Fitting an antibody to an AIG2-like protein

This site poses a problem of mixed chemistry: charged side chains lie among hydrophobic ones and exposed backbone, so a binder has to cover nonpolar surface without stranding polar groups. The target was a gamma-glutamylcyclotransferase AIG2-like domain-containing protein from Candidatus Pelagibacteraceae, and the binder was an antibody Fv.

Target: MIKALFVYGSLQPGAENEKYLKHIKGSWKEGYVLGNLVTEGWGSKIGFPVIRLNNKGDQIKGWLLESDELDRNWKMLDEFEGEEYKRSVTDIYLKDGSKQLAYIYELNE

Starting antibody: VH: QVQLVQSGAELKKPGASVKLSCKASGYTFTDYSISWVKQATGQGLEWIGEISPDDGGTYYNEKFKGRATLTADKSTSTAYMELRSLRSEDSAVYFCAREDKLYYFDIWGTGTTVTVSS VL: DIQMTQSPSSLSASVGDRVTITCKASDHVFNELAWYQQKPGQAPRLLISGASKLETGVPSRFSGSGTGKDYTLTISSLQPEDFATYYCQQNVIVPFTFGGGTKVEIK

Predicted starting complex, target first:
Amino acid sequence: MIKALFVYGSLQPGAENEKYLKHIKGSWKEGYVLGNLVTEGWGSKIGFPVIRLNNKGDQIKGWLLESDELDRNWKMLDEFEGEEYKRSVTDIYLKDGSKQLAYIYELNE
Amino acid sequence: QVQLVQSGAELKKPGASVKLSCKASGYTFTDYSISWVKQATGQGLEWIGEISPDDGGTYYNEKFKGRATLTADKSTSTAYMELRSLRSEDSAVYFCAREDKLYYFDIWGTGTTVTVSS
Amino acid sequence: DIQMTQSPSSLSASVGDRVTITCKASDHVFNELAWYQQKPGQAPRLLISGASKLETGVPSRFSGSGTGKDYTLTISSLQPEDFATYYCQQNVIVPFTFGGGTKVEIK
Repeated sequence: MIKALFVYGSLQPGAENEKYLKHIKGSWKEGYVLGNLVTEGWGSKIGFPVIRLNNKGDQIKGWLLESDELDRNWKMLDEFEGEEYKRSVTDIYLKDGSKQLAYIYELNE
Repeated sequence: QVQLVQSGAELKKPGASVKLSCKASGYTFTDYSISWVKQATGQGLEWIGEISPDDGGTYYNEKFKGRATLTADKSTSTAYMELRSLRSEDSAVYFCAREDKLYYFDIWGTGTTVTVSS
Repeated sequence: DIQMTQSPSSLSASVGDRVTITCKASDHVFNELAWYQQKPGQAPRLLISGASKLETGVPSRFSGSGTGKDYTLTISSLQPEDFATYYCQQNVIVPFTFGGGTKVEIK
């Protein structure tokens, strides 16, 4: 029962597509994920970051949304991200030193 | 108006510690992270780390981890940076800066000059 | 860590000149790039966020462009008040890193 989504691109608070998440009630925390930003896929061609998860990779900053409302929004979010992303689960490293599992959109290989 | 006011200049001997303050006003202190940046005389800018005043959580540049400690006091809207085991290379101006939600430093403090000399 | 390399390290130009400053990242930063202006004895000032977004109150003669690893700050018509040092910064990968700076002097 993972009720969290980590965003590191245009869906972040203050970013150009935040509107797709601002109707979802929940809490936001800063964090980072381990991975490597890649130039593959259509998102990276137009300047959006795309991650390949890698537990030995770079620390990539982003925001963790915790919400009970994510379940009824996955279809919309999956459609927005499109075919070049897949929704996966990974550890998110929070500033208090803890880590938490969350969904993330990563490169669909 | 949003501002960050930093403590006055410090003169220290090698091996000492220094604790710098950064007082925020004009915005909700707990809504934004505070970063600390070093600028040695005639040199560029180097990120030290950041703190979320909300929960006290921190990220450090590995270069400063173990010597720098970031703290925040919500009741006084003040962020602090302590730097231990000072060396002559630590002589610099130290800035605090507010991070916006996308990690840009949109408000900078006034800077504190630290001089380390024997 | 991502290294940010600015060029030139300094330049001299006349009032009215078009000035360009380049910033090259050692890896892709996906437009997560800022430009700061710092005048002597002052704190840096954020000019440009997101590689190209002009911050409020910044004169329109300043512009940012670029993608991937290569970014440019342009001053379309240099003014006497633009005498300063300019820094680029990436904020996509921890630790955040700055370029070495470009000092702009008015002839």

All structures and outcomes were computed, and none was checked by experiment. Numbering is sequential along each chain. Antibody residues are marked heavy-chain or light-chain, and unmarked numbered residues belong to the target.

The first step combined heavy-chain Ser52Asp and Thr58Leu. Both original residues hydrogen-bonded to Lys95, the threonine backbone to backbone. Given these replacements, the antibody was predicted to bind far worse. It could not be placed reliably on the target, so no contacts explained the loss.

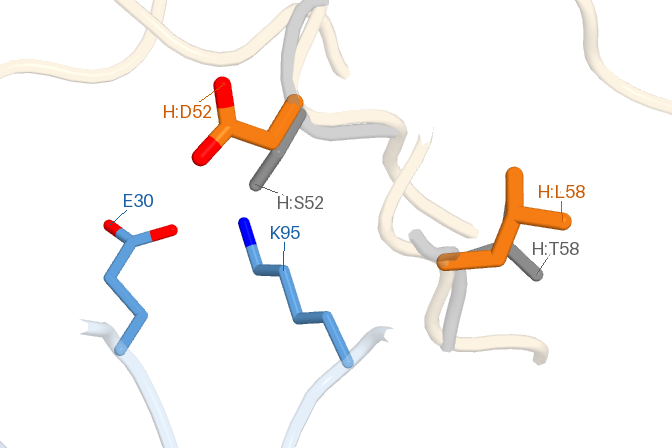
Heavy-chain Ser52Asp and Thr58Leu, with old side chains gray, new ones orange, and target Glu30 and Lys95 blue. Here and below, any dashes link polar atoms that lie close in one sampled model; the discussion ignores those that don't recur across predictions.

Next came heavy-chain Tyr103Phe and light-chain Ile93Leu. The tyrosine lay against Lys61 and hydrogen-bonded to Gln12, Trp63 and the Gly62 backbone, while the isoleucine touched Asp58. Versus the start, the pair was predicted to bind better, and it became the current lead. The phenylalanine nestled among Glu30, Lys61, Gly62 and Trp63, the leucine added Ile60, and heavy-chain Glu99 gained a salt bridge to Lys61. Together these gains apparently outweighed the lost hydrogen bonds.

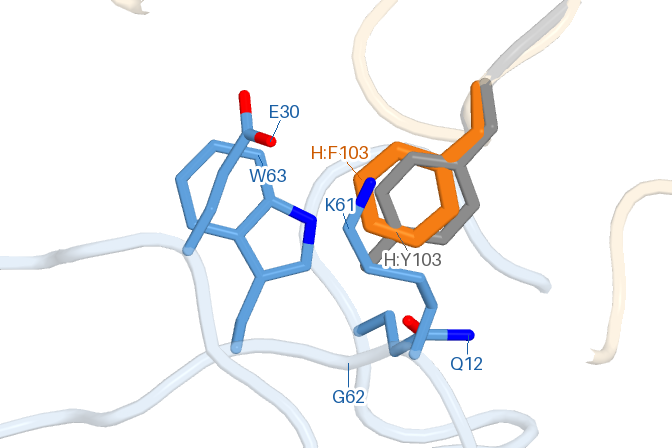
Heavy-chain Tyr103Phe with target Gln12, Glu30, Lys61, Gly62 and Trp63.

Heavy-chain Asp54Ser and light-chain Pro95Asn replaced residues with no lasting target contact. For computed binding, the step was beneficial, and both were kept. Neither new residue engaged the target, but light-chain Val94 gained packing against Tyr32 and Gln59. Removing the neighbouring proline may have let that loop settle, though the contacts gave no direct explanation.

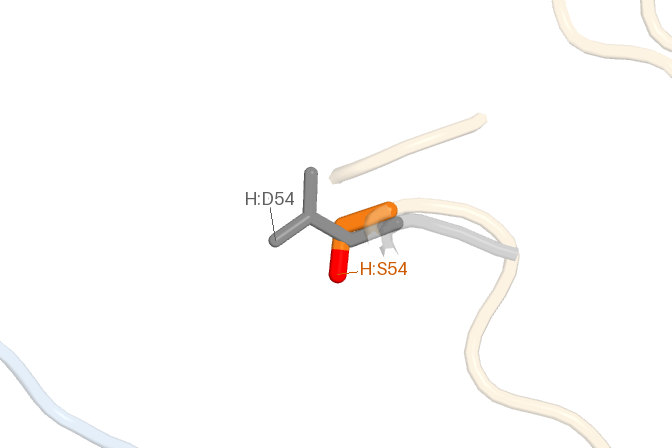
Heavy-chain Asp54Ser, with no target residue near enough to draw.

Light-chain Glu32Arg and Val92Ile followed. The glutamate grazed Tyr8 and Pro49, and the valine shared a backbone hydrogen bond with Lys61. With these replacements the antibody was expected to bind better, and both were carried forward. The isoleucine kept that bond and reached Leu37, the arginine brushed Gly9 and Gln12 as well, and light-chain Phe30 picked up Phe48. Fuller hydrophobic cover or removal of the acid could have been responsible.

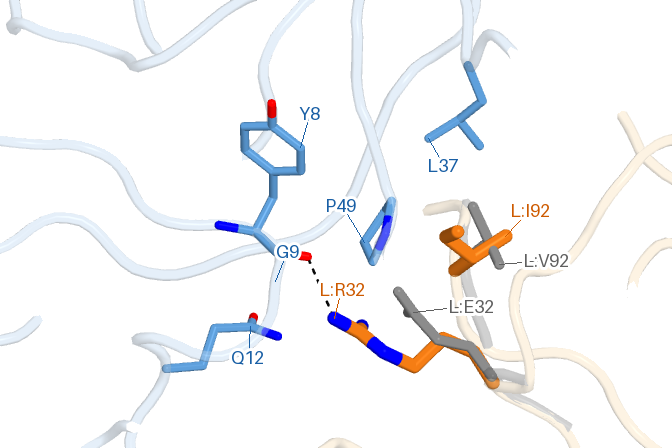
Light-chain Val92Ile and Glu32Arg with target Tyr8, Gln12, Leu37 and Pro49.

Light-chain Phe30Gly and Phe96Val removed two rings, the first resting on Leu37, Ser44, Phe48 and Pro49, the second skimming Lys61. Versus the current lead, the variant bound about equally well in the model and was not adopted. Little contact remained at either position, but light-chain Ile92 gained Pro49 and Ile60, and light-chain Arg32 hydrogen-bonded to the Lys61 backbone, perhaps compensating.

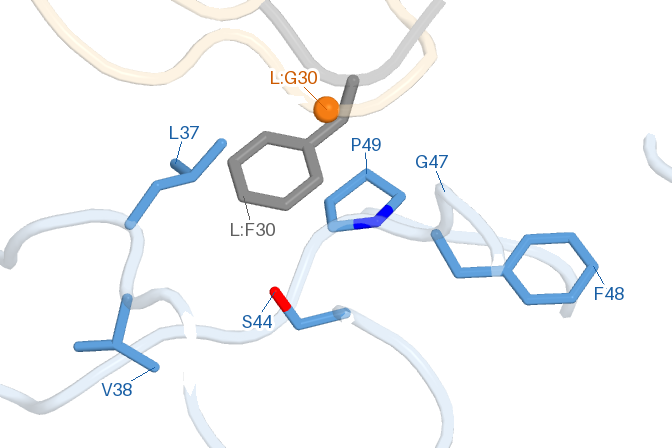
Light-chain Phe30Gly with target Leu37, Ser44, Phe48 and Pro49.

Heavy-chain Thr58Val and Tyr59Arg came next. The threonine paired with the Lys95 backbone. The tyrosine spanned Gly31, Tyr32, Lys61, Leu94 and Lys95, hydrogen-bonding to the backbones of Tyr32 and Tyr93. For predicted binding, the step was detrimental. Valine preserved the backbone bond, but arginine, though still hydrogen-bonded, packed only against Tyr32 and Lys95, and the heavy-chain Glu99 salt bridge disappeared. Loss of the broad ring was the likelier cause.

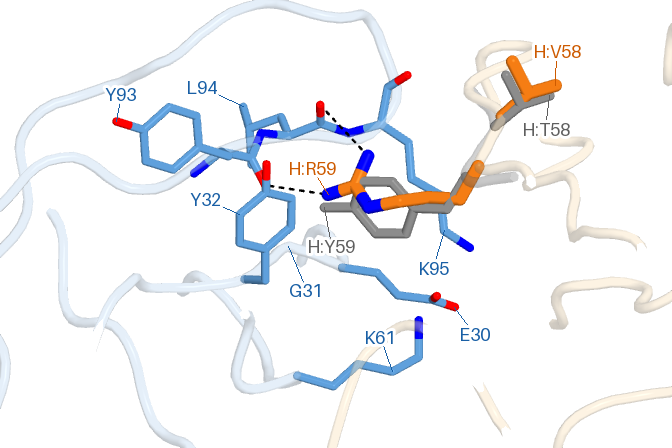
Heavy-chain Tyr59Arg and Thr58Val with target Tyr32, Lys61, Leu94 and Lys95.

Heavy-chain Glu50Tyr and Lys101Trp replaced a glutamate bridging Lys61 and Lys95 and a lysine lying on Pro13 and Trp63. So altered, the antibody was expected to bind far worse. Tryptophan reproduced the lysine's contacts, including a backbone hydrogen bond to Trp63, whereas tyrosine merely leaned on Lys95. The two target lysines probably needed the lost negative charge.

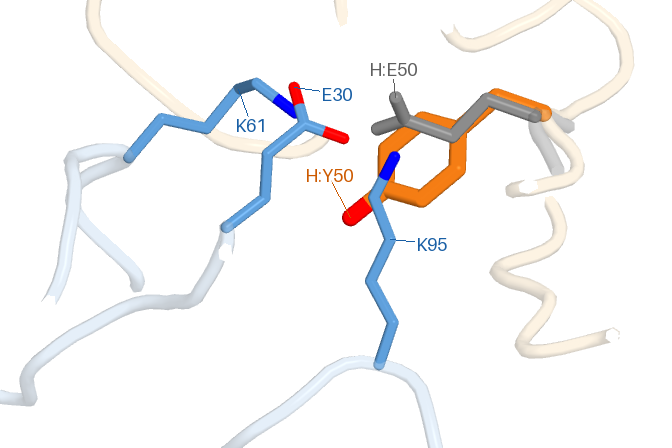
Heavy-chain Glu50Tyr with target Glu30, Lys61 and Lys95.

Heavy-chain Tyr59Arg was then paired with heavy-chain Leu102Ile, changing the ring beside Tyr32 and a leucine covering Gln12, Gly14 and Ala15. Against the current lead, modelled binding was far worse. Arginine again covered less, the heavy-chain Glu99 bridge broke, and isoleucine lost Gln12. Thinner packing at two separate patches may have compounded the cost.

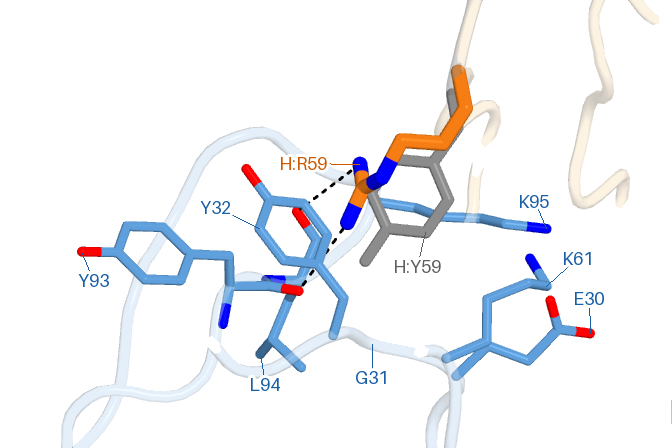
Heavy-chain Tyr59Arg with target Gly31, Tyr32, Lys61 and Lys95.

Heavy-chain Leu102Asn and Phe103Tyr altered that same leucine and the ring against Lys61 and Trp63. For computed binding, this was strongly detrimental. Asparagine only grazed Pro13, and although tyrosine recovered hydrogen bonds to Gly62 and Trp63, heavy-chain Glu99 lost its bridge. A polar amide was probably a poor cover for the glycine and alanine surface, and the restored hydroxyl may have contributed.

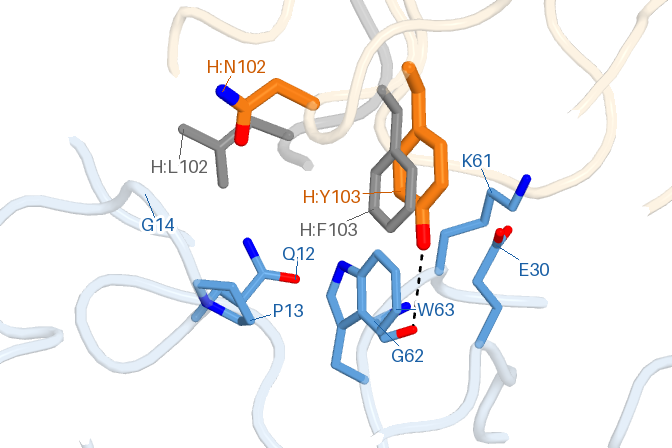
Heavy-chain Phe103Tyr and Leu102Asn with target Pro13, Gly14, Lys61 and Trp63.

Heavy-chain Tyr59Lys and light-chain Arg32Lys replaced the ring spanning Gly31 and Leu94 and the arginine loosely touching Tyr8, Gly9, Gln12 and Pro49. Given both lysines, the antibody was predicted to bind far worse. Each made only glancing contacts, while heavy-chain Ser52 and Glu99 lost their bonds to the target lysines. A flexible cation presumably sat badly near Lys61 and Lys95.

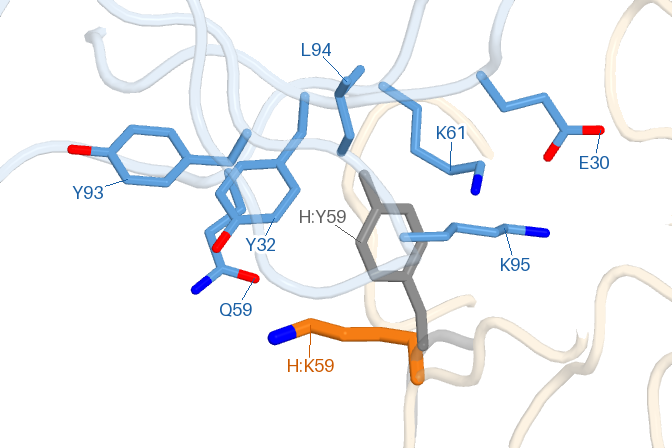
Heavy-chain Tyr59Lys with target Tyr32, Gln59, Lys61 and Lys95.

Light-chain Arg32Tyr and Leu93Pro changed that loosely held arginine and the leucine on Asp58 and Ile60. Versus the current lead, the pair was predicted to bind worse. Tyrosine packed against Pro49 and hydrogen-bonded to the Tyr8 backbone, but proline scarcely met the target, and light-chain Phe30 shifted toward Val38 and Thr39. Losing the leucine's packing plausibly outweighed the gains.

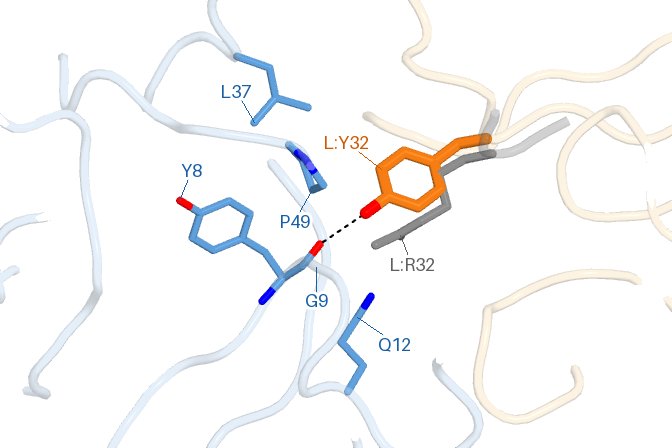
Light-chain Arg32Tyr with target Tyr8, Gln12, Leu37 and Pro49.

Heavy-chain Tyr59Ser and Leu102Ile revisited the ring beside Tyr32 and the leucine over Gly14. For modelled binding, the step was detrimental. Serine hardly reached Lys95, isoleucine held only Ala15, and the heavy-chain Glu99 bridge was lost. Since serine is uncharged, reduced packing seemed costly even without added repulsion.

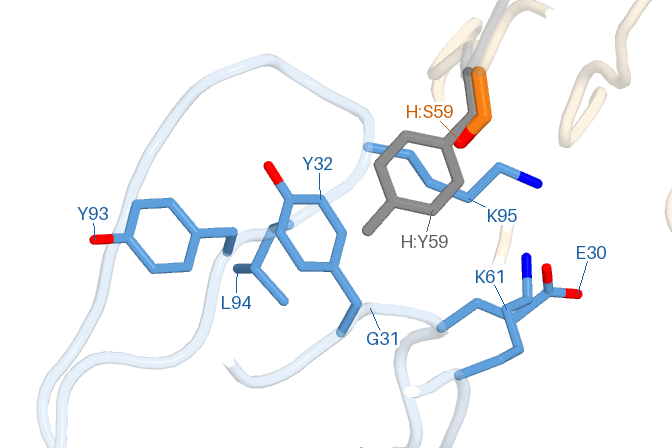
Heavy-chain Tyr59Ser with target Gly31, Tyr32, Leu94 and Lys95.

Heavy-chain Leu102Phe and light-chain Arg32Met replaced the leucine resting on Gln12 and the arginine brushing it. With these, the antibody was expected to bind worse. Phenylalanine traded Gln12 for Pro13, and methionine settled on Pro49. The contacts did not clearly explain the loss, though leucine's shape may have mattered beyond its hydrophobicity.

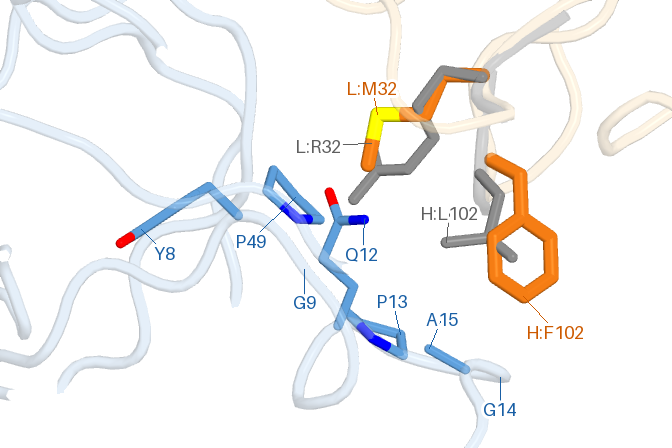
Heavy-chain Leu102Phe and light-chain Arg32Met with target Gln12, Pro13, Gly14, Ala15 and Pro49.

Heavy-chain Ser33Arg and light-chain Arg32His replaced a serine hydrogen-bonded to Glu30 and Lys95 and the arginine near Tyr8. Relative to the current lead, computed binding was worse. Histidine stayed peripheral. The new arginine formed a salt bridge with Glu30 and touched Trp63 but gave up Lys95, while heavy-chain Tyr59 lost its Lys61 packing and Tyr32 hydrogen bond. The added bulk may have disturbed this polar cluster.

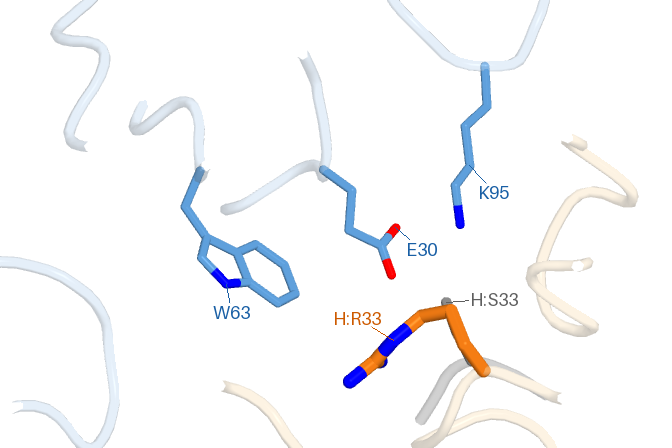
Heavy-chain Ser33Arg with target Glu30, Trp63 and Lys95.

Heavy-chain Phe103His and light-chain Ile92Glu changed the ring among Glu30, Lys61, Gly62 and Trp63 and the isoleucine on Leu37. For predicted binding, this was severely detrimental. Histidine retained only Lys61, and the heavy-chain Glu99 bridge vanished. Glutamate kept the isoleucine's contacts but set a charge against Leu37. Either loss of nonpolar surface could have been to blame.

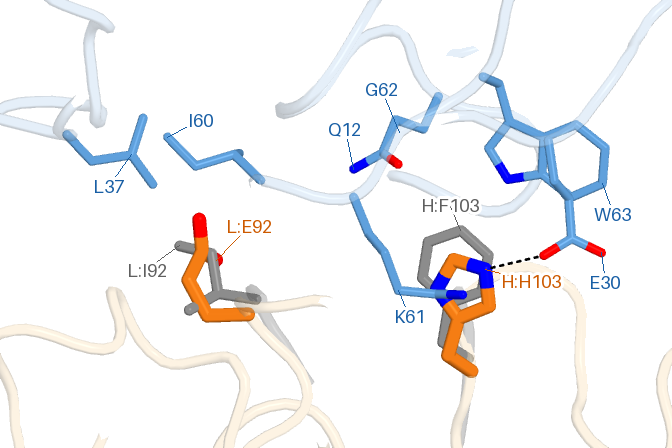
Heavy-chain Phe103His and light-chain Ile92Glu with target Glu30, Leu37, Lys61 and Trp63.

Heavy-chain Tyr59Phe and light-chain Arg32Asn replaced the tyrosine bonded to the Tyr32 and Tyr93 backbones and the arginine skimming Pro49. Given these, the antibody was predicted to bind about the same, and the current lead stayed. Phenylalanine kept all the packing without the hydrogen bonds, and asparagine made no lasting contact. The ring therefore seemed to matter more than its hydroxyl.

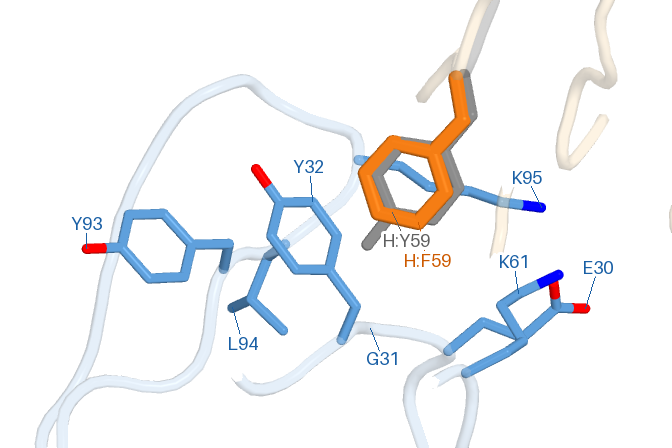
Heavy-chain Tyr59Phe with target Gly31, Tyr32, Tyr93, Leu94 and Lys95.

The best design came from the fourth step and was predicted to bind far better than the start, with a confidently modelled interface. It carried heavy-chain Asp54Ser and Tyr103Phe, and light-chain Glu32Arg, Val92Ile, Ile93Leu and Pro95Asn.

Final antibody: VH: QVQLVQSGAELKKPGASVKLSCKASGYTFTDYSISWVKQATGQGLEWIGEISPSDGGTYYNEKFKGRATLTADKSTSTAYMELRSLRSEDSAVYFCAREDKLFYFDIWGTGTTVTVSS VL: DIQMTQSPSSLSASVGDRVTITCKASDHVFNRLAWYQQKPGQAPRLLISGASKLETGVPSRFSGSGTGKDYTLTISSLQPEDFATYYCQQNILVNFTFGGGTKVEIK

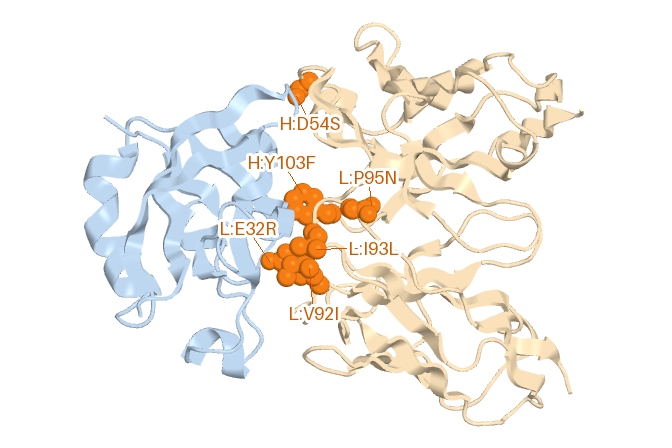
The final complex, with the target pale blue, the antibody pale orange, and side chains changed from the start as orange spheres.

Because replacements came in pairs, individual preferences remained inferences. In the heavy chain, the predictions favored surrounding Lys61 and Lys95 with acids at positions 50 and 99, small hydrogen-bonding residues at 33 and 52, an aromatic ring at 59 and phenylalanine at 103, with leucine at 102 covering the Gly14 loop. In the light chain, they favored aliphatic side chains at 92 to 94, whose backbone paired with Gln59 and Lys61, and allowed more latitude at 30, 32 and 96. They disfavored cationic or small residues at heavy-chain 59, bulky replacements at heavy-chain 33 and 50, polar residues at heavy-chain 102 and 103, an acid at light-chain 92 and proline at light-chain 93.